Researcher: The target is a DUF1902 domain-containing protein from Pseudomonadota: MPTGKMIHVKAIWDDEANVWVAESDDIPGLITEASGWERLMEKLRVLIPELLEANGMLEEGTESEIPFHLLGERRETIHYRAA

The starting antibody Fv, numbered sequentially along each chain, is: VH: QVQLVQSGAEVKKPGASVKVSCKAFGYTFTLHDIHWVRQAPGQGLEWVGWINPDNGETNYAQKFQGRVTMTRDTSISTAYMELSRLRSDDTAVYYCARALSGIGMLTIWGQGTMVTVSS VL: DIQMTQSPSSVSASVGDRVTIACRASESIGNFLNWYQQRPGKAPQLLIYAASYVLSGVPSRFSGSGSGTDFTLTINSLQPEDFATYYCQQGDFKTSTFGGGTKLEIK

Backbone model:
Amino acid sequence: MPTGKMIHVKAIWDDEANVWVAESDDIPGLITEASGWERLMEKLRVLIPELLEANGMLEEGTESEIPFHLLGERRETIHYRAA
Amino acid sequence: QVQLVQSGAEVKKPGASVKVSCKAFGYTFTLHDIHWVRQAPGQGLEWVGWINPDNGETNYAQKFQGRVTMTRDTSISTAYMELSRLRSDDTAVYYCARALSGIGMLTIWGQGTMVTVSS
Amino acid sequence: DIQMTQSPSSVSASVGDRVTIACRASESIGNFLNWYQQRPGKAPQLLIYAASYVLSGVPSRFSGSGSGTDFTLTINSLQPEDFATYYCQQGDFKTSTFGGGTKLEIK
Repeated sequence: MPTGKMIHVKAIWDDEANVWVAESDDIPGLITEASGWERLMEKLRVLIPELLEANGMLEEGTESEIPFHLLGERRETIHYRAA
Repeated sequence: QVQLVQSGAEVKKPGASVKVSCKAFGYTFTLHDIHWVRQAPGQGLEWVGWINPDNGETNYAQKFQGRVTMTRDTSISTAYMELSRLRSDDTAVYYCARALSGIGMLTIWGQGTMVTVSS
Repeated sequence: DIQMTQSPSSVSASVGDRVTIACRASESIGNFLNWYQQRPGKAPQLLIYAASYVLSGVPSRFSGSGSGTDFTLTINSLQPEDFATYYCQQGDFKTSTFGGGTKLEIK
């Protein structure tokens, strides 16, 4: 794991599936989904270190902090009728 | 240790159904999709589908639409695959596998369940 | 449905040889391709993901390359334990398809 390197994760709301779809150019193979933001964070906390370990980017037997930035985008339409 | 343990071998007649179980150990069951993959004797791997154990959402290969149902019971960390209207060419070893990510990285596999369909 | 075509269906080689296995997708799949090894009587094991990323613990003689529709798995300096069948797999978070497999026999 490069020291000081921030991992960028982007999540886009999929209106058809009603889930956040998260992926990252910084972690090859990272794609996951969740219906809620907090659940997505919970999944990412597990997936990010597992993928880094699978890619050999974590030193065995060491404790480390893995900073990441999660940016979400969701577009919505408000249907409103004025009295 | 992370592992998937499947139910035992089954022998069925054509037209019957089979339900194979896959019990997860050593990780939080709801955080990873479970895929089902089968392999007929002497043949290659064939993807059947996946289930998201958190919300129960599924997606099946076109070939199995209408005949397969995947479910789970989160209280016992167990996924199930049920295949109906069995025929002899459904004879295969059925594997469950845990996906590490959404590109189908199947890093943990069950031991396989042999299902034999014969008249 | 995406079709995955593997070639050759089988290959016989000697210890120390370089072996190359090809996988072709019916449409562009970016780099969403994984490679598995399956020894007789065993479940498959993932070797390579996202076309070229080798799993930790997999010997360095294994490598993968390609993108789009054409992918290869290469084994440098073949070892006796590499006797197995190899599968490519296309996958995204929605669907997956395996290639037909390549059986590697050691002379």

Modeller: All structures and binding changes here are computed predictions, not measurements.

Researcher: Heavy-chain N52L replaces a CDR-H2 asparagine with no steady target contact. True or false: mutant and parent sequence bind about equally?

Modeller: True, as predicted. Leucine only grazes target Glu33 and Lys43, probably too lightly to matter. The parent sequence stays.

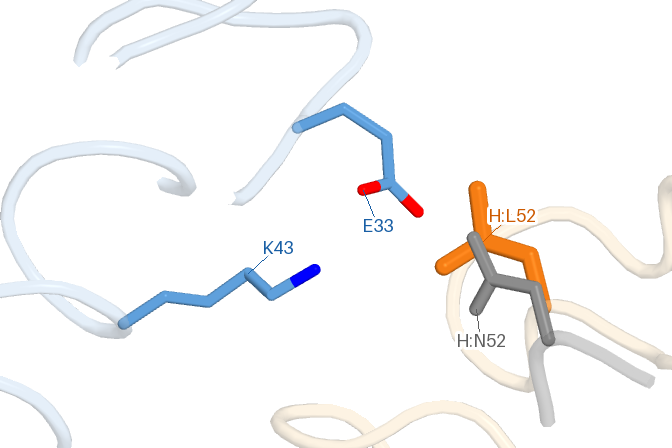
Heavy-chain N52L near target Glu33 and Lys43, with the old side chain gray, the new orange and target residues blue. Here and below, any dashes link polar atoms that lie close in one sampled model; the text counts only contacts that most of the models share.

Researcher: Heavy-chain Gly102 in CDR-H3 hydrogen-bonds to target Ile31, backbone to backbone. How does G102Y affect binding?

Modeller: Negatively, in the prediction. No reliable pose emerges; such close backbone pairing may leave no room for a ring.

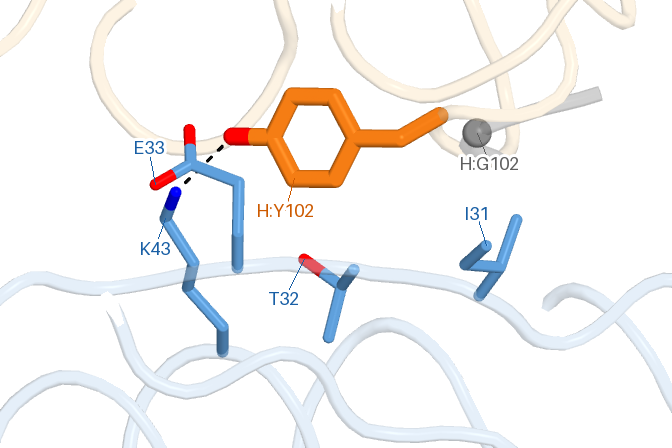
Heavy-chain G102Y near target Ile31, Thr32 and Glu33.

Researcher: Take heavy-chain E57R+S101R with light-chain Y53W+F93Y. Glu57 lacks steady contacts, while Ser101 hydrogen-bonds to target Gly29's backbone and touches Leu51. Tyr53 meets target Pro28, and Phe93 target Val21 and Ile31. How would this fare?

Modeller: Likely worse than the parent sequence. The pose is uncertain, and no single substitution can be blamed.

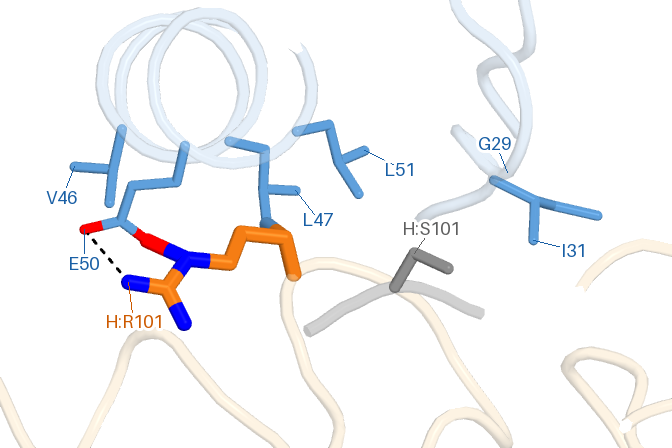
Heavy-chain S101R near target Gly29, Ile31 and Leu51.

Researcher: Heavy-chain Asp54 in CDR-H2 forms a salt bridge with target Arg39. Does D54E tighten or loosen the modelled complex?

Modeller: Neither. Glutamate keeps the bridge and packing, so the extra length seems tolerated. Asp54 stays.

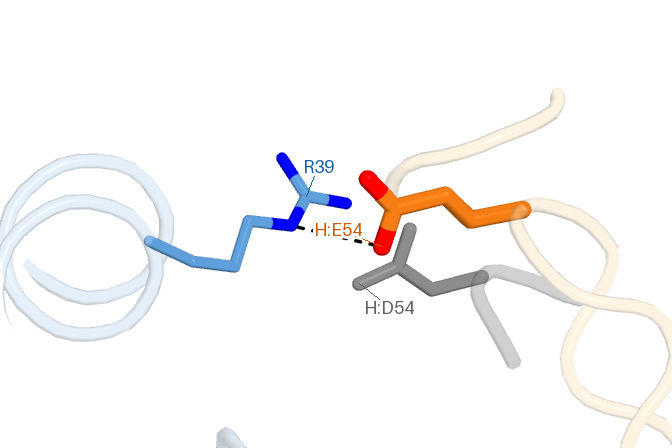
Heavy-chain D54E beside target Arg39.

Researcher: Heavy-chain Leu100 in CDR-H3 rests against the target helix at Glu50 and Leu51. True or false: L100I binds about like the parent sequence?

Modeller: True, in the model. Isoleucine covers the same residues, plausibly because its size and hydrophobicity match. Leu100 stays.

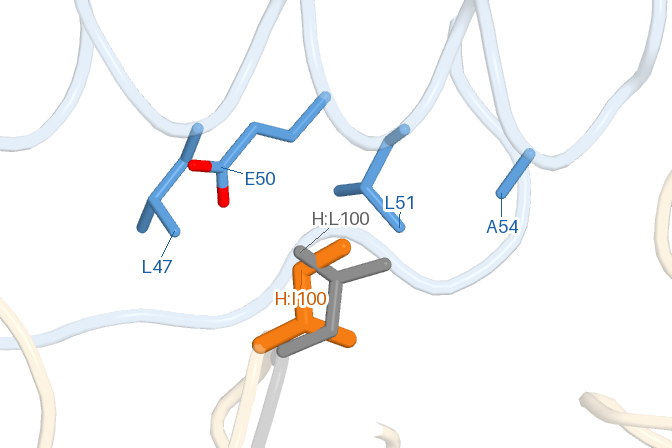
Heavy-chain L100I near target Glu50 and Leu51.

Researcher: How is binding affected by heavy-chain L31D+S101N with light-chain Y49G+L55R? Leu31 touches target Glu42, Lys43 and Val46, and Ser101 target Gly29 and Leu51. Tyr49 meets target Pro28 and Asn55, and Leu55 target Ala54.

Modeller: Very negatively, by prediction, with no dependable pose. Losing several hydrophobic surfaces together may be responsible.

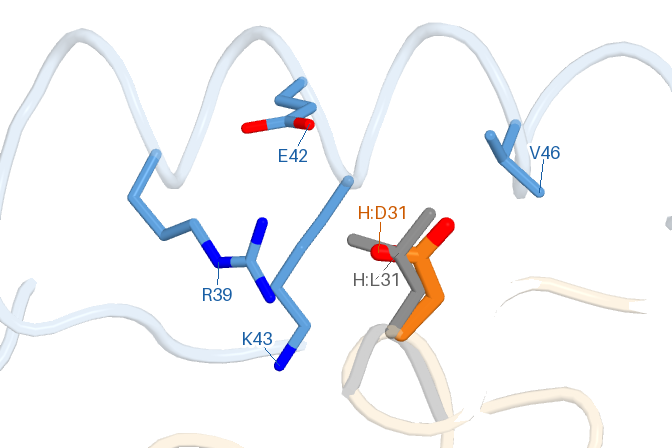
Heavy-chain L31D, laid onto the parent sequence's pose, near target Glu42, Lys43 and Val46.

Researcher: Were the binder to carry just heavy-chain L31M, where CDR-H1 meets target Glu42, Lys43 and Val46, how would it fare?

Modeller: Far better, the model predicts, and this becomes the parent sequence. Methionine keeps those contacts and reaches target Arg39; its longer, flexible chain probably fits along the helix. Elsewhere, heavy-chain Ser101 gains a hydrogen bond to target Ile31's backbone, light-chain Lys94 forms a salt bridge with target Asp14, and light-chain Phe32 leaves target Ile31.

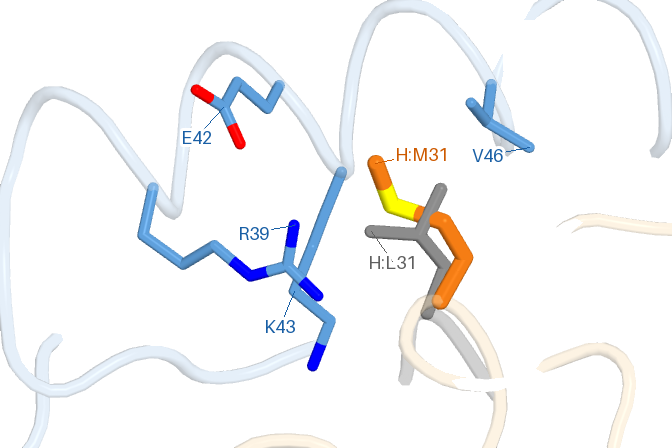
Heavy-chain L31M near target Arg39, Glu42, Lys43 and Val46.

Researcher: Heavy-chain M31Y with light-chain K94H changes both that helix contact and the partner of target Asp14. Does the modelled complex tighten or loosen?

Modeller: It loosens greatly. Tyrosine retains only target Val46, and histidine makes no steady contact. Either loss could matter.

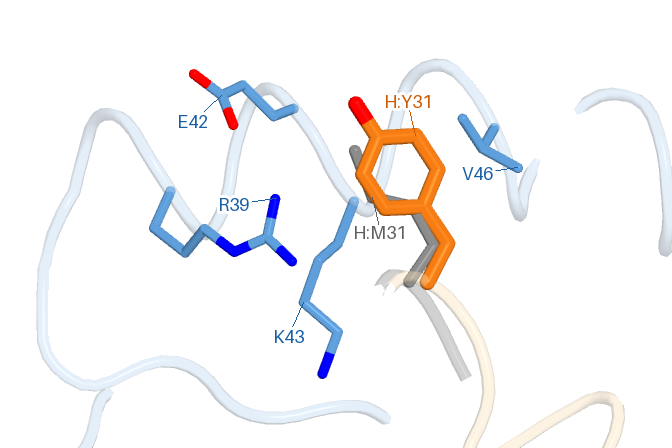
Heavy-chain M31Y near target Arg39, Glu42, Lys43 and Val46.

Researcher: Heavy-chain Ser101 now hydrogen-bonds to the target backbone at Gly29 and Ile31. True or false: S101L leaves binding about equal?

Modeller: False; predicted binding is far worse. No trustworthy pose results. Leucine lacks the hydroxyl and probably crowds the backbone.

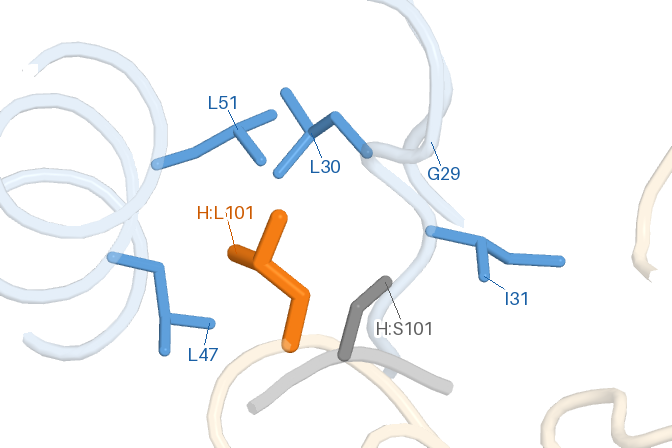
Heavy-chain S101L near target Gly29, Leu30 and Ile31.

Researcher: How is binding affected by heavy-chain S101H, at that same site, with light-chain S56A? Ser56 touches target Ala54, sharing a backbone hydrogen bond.

Modeller: Very negatively, in the model, and the pose is unresolved. Alanine could keep a backbone bond, so histidine is the likelier cause, though it isn't isolated.

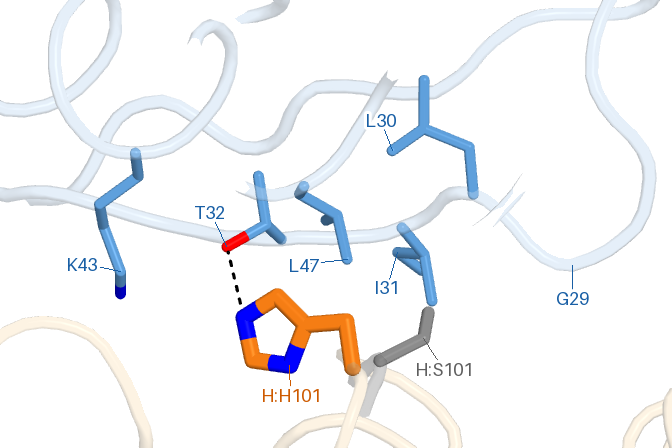
Heavy-chain S101H near target Gly29, Ile31 and Leu47.

Researcher: Consider heavy-chain M31E+N52D+L106F with light-chain V54L. Met31 lies along the target helix, Asn52 grazes target Glu33, Leu106 lacks steady contacts, and Val54 brushes target Ala54 and Asn55. How would this fare?

Modeller: Likely worse than the parent sequence. Heavy-chain Glu31 retains only target Val46. Heavy-chain Asp52 bridges to target Arg39 and Lys43 but sits near the like-charged Glu33. The other substitutions leave their contacts unchanged. Lost helix packing and repulsion may outweigh the bridges and some new light-chain packing.

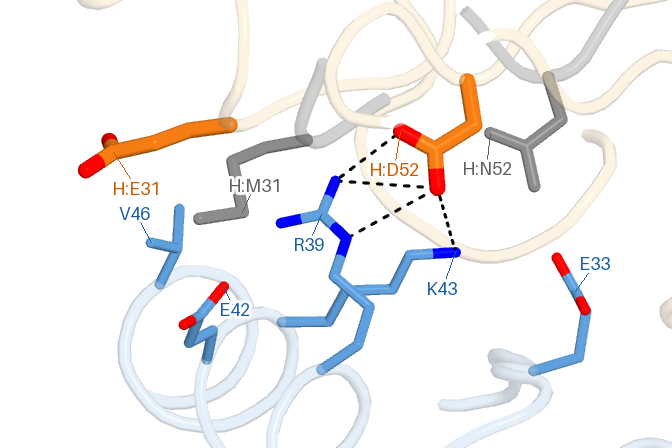
Heavy-chain M31E+N52D near target Glu33, Arg39, Lys43 and Val46.

Researcher: Does heavy-chain S101I, replacing the serine bonded to target Gly29 and Ile31, tighten or loosen the modelled complex?

Modeller: It loosens it greatly, leaving no credible pose. As with leucine, a larger nonpolar group seems unsuited to this backbone-facing site.

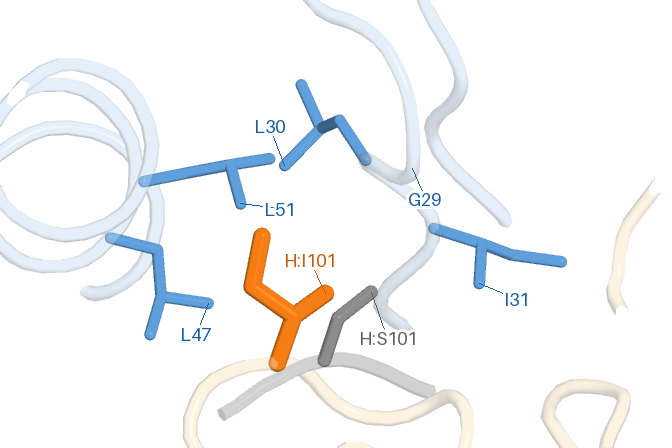
Heavy-chain S101I near target Gly29, Leu30 and Ile31.

Researcher: Heavy-chain D54M+S101D+I103L with light-chain K94Y replaces that serine, the salt-bridge partners of target Arg39 and Asp14, and an isoleucine touching target Gly29 and Ile31. True or false: binding stays about equal?

Modeller: False; it is predicted to be far worse. Without a reliable pose the cause is unclear, though aspartate would pair poorly with backbone carbonyls.

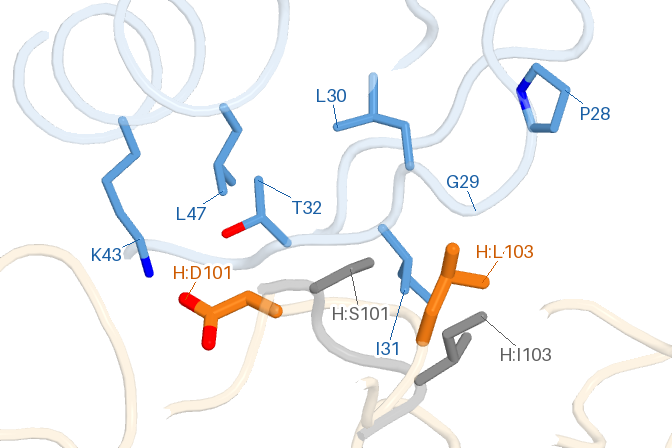
Heavy-chain S101D+I103L, laid onto the parent sequence's pose, near target Gly29 and Ile31.

Researcher: How does heavy-chain M31Q with light-chain Y49L affect binding? Met31 covers the target helix; framework Tyr49 touches target Pro28 and Gly29 and hydrogen-bonds to Asn55.

Modeller: Very negatively, as computed, with no settled pose. Glutamine is more polar than methionine, and leucine's side chain cannot hydrogen-bond; either could contribute.

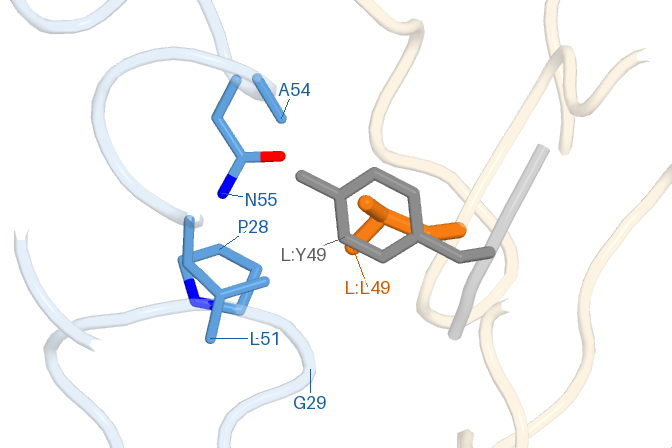
Light-chain Y49L near target Pro28, Gly29 and Asn55.

Researcher: Take heavy-chain T30W+M31Q+L100F with light-chain L55F. Thr30's backbone bonds to target Arg39, beside Met31's helix contacts. Leu100 meets target Glu50 and Leu51, and Leu55 target Ala54. How would this fare?

Modeller: Likely far worse than the parent sequence. Added rings might crowd the interface, but the pose is too uncertain to tell.

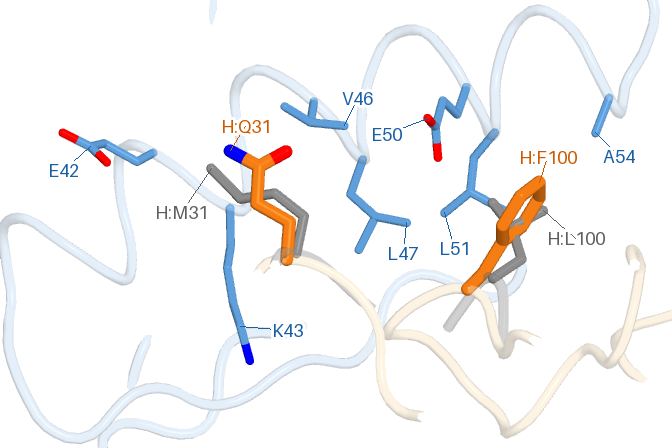
Heavy-chain M31Q+L100F near target Lys43, Val46, Glu50 and Leu51.

Researcher: Does heavy-chain L100F alone, at target Glu50 and Leu51, tighten or loosen the modelled complex?

Modeller: It loosens it. Phenylalanine keeps target Leu51 but trades Glu50 for Ala54, suggesting the ring cannot sit where leucine and isoleucine do.

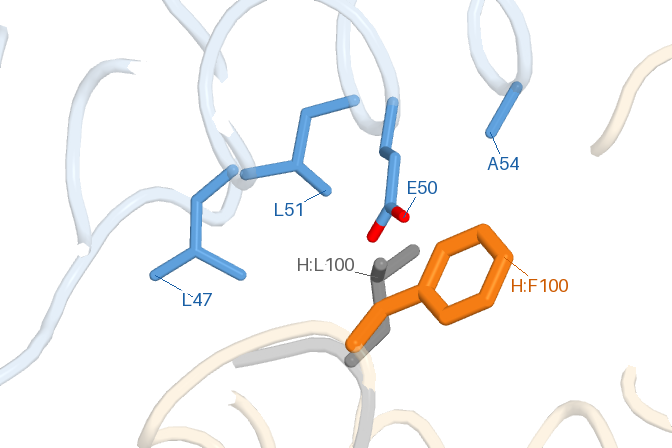
Heavy-chain L100F near target Glu50, Leu51 and Ala54.

Researcher: Heavy-chain D54Y with light-chain F32K replaces the salt-bridge partner of target Arg39 and a CDR-L1 phenylalanine now without steady contact. True or false: binding stays about equal?

Modeller: False; predicted binding is better, and both substitutions join the parent sequence. Tyrosine lies against target Arg39, so packing may stand in for the bridge. Lysine grazes target Glu23 and Ile31, perhaps adding charge attraction. Neither effect is isolated.

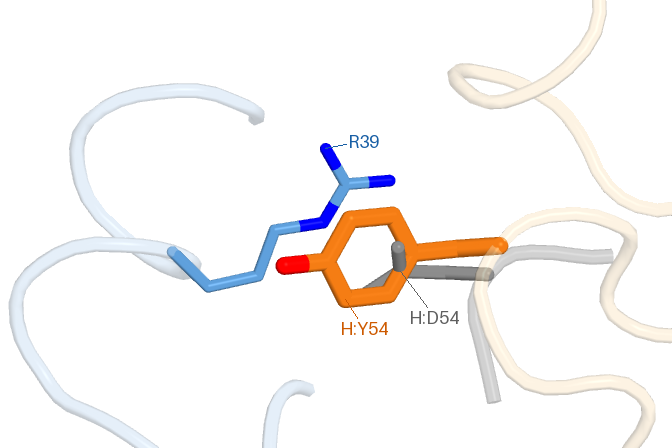
Heavy-chain D54Y beside target Arg39.

Researcher: How is binding affected by heavy-chain E57K with light-chain Y49N+D92N+F93L? Glu57 sits near the like-charged target Glu33, and Tyr49 contacts target Pro28, Gly29 and Asn55. In CDR-L3, Asp92 lacks steady contacts, while Phe93 touches target Ala17, Val21 and Glu33.

Modeller: Positively, by prediction, and all are kept. Light-chain Asn49 hydrogen-bonds to target Asn55 and Gly29's backbone, while light-chain Leu93 covers target Val21, Ile31, Thr32 and Glu33. The other new residues make no steady contact. Reduced repulsion and better fit may together outweigh lost contacts from light-chain Leu55 to target Ala54 and light-chain Lys94 to target Asp14.

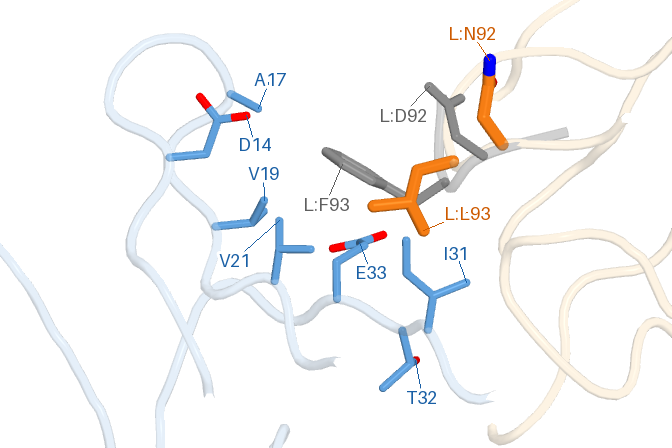
Light-chain D92N+F93L near target Val21, Ile31, Thr32 and Glu33.

Researcher: Which mutant is best overall?

Modeller: Heavy-chain L31M+D54Y+E57K with light-chain F32K+Y49N+D92N+F93L, predicted to bind far better than the start: VH: QVQLVQSGAEVKKPGASVKVSCKAFGYTFTMHDIHWVRQAPGQGLEWVGWINPYNGKTNYAQKFQGRVTMTRDTSISTAYMELSRLRSDDTAVYYCARALSGIGMLTIWGQGTMVTVSS VL: DIQMTQSPSSVSASVGDRVTIACRASESIGNKLNWYQQRPGKAPQLLINAASYVLSGVPSRFSGSGSGTDFTLTINSLQPEDFATYYCQQGNLKTSTFGGGTKLEIK

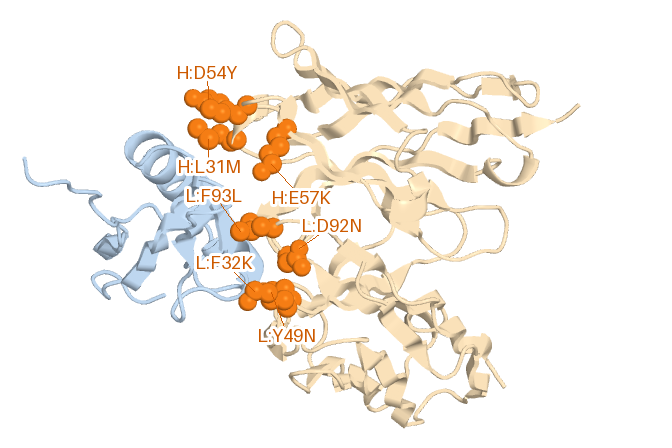
The final complex, with the target pale blue, the binder pale orange and substituted side chains as orange spheres.

Researcher: What does this target want from a binder?

Modeller: Along the target helix, the predictions favor methionine at heavy-chain 31, the only isolated gain, and leucine or isoleucine at heavy-chain 100, with heavy-chain His32 bonding to target Glu50. Heavy-chain 54 can meet target Arg39 with an acid or tyrosine. Against target Gly29 to Ile31, they favor small heavy-chain Ser101 and Gly102 for hydrogen bonding, flanked by hydrophobic Ile103 and Met105.

Supported only in combination are light-chain Asn49 for hydrogen bonds, Leu93 against the target strands, and Lys32, which forms a salt bridge with target Glu23 in the final model. The predictions disfavor enlarging heavy-chain 101, placing rings at heavy-chain 100 or 102 and, less certainly, putting polar or aromatic residues at heavy-chain 31.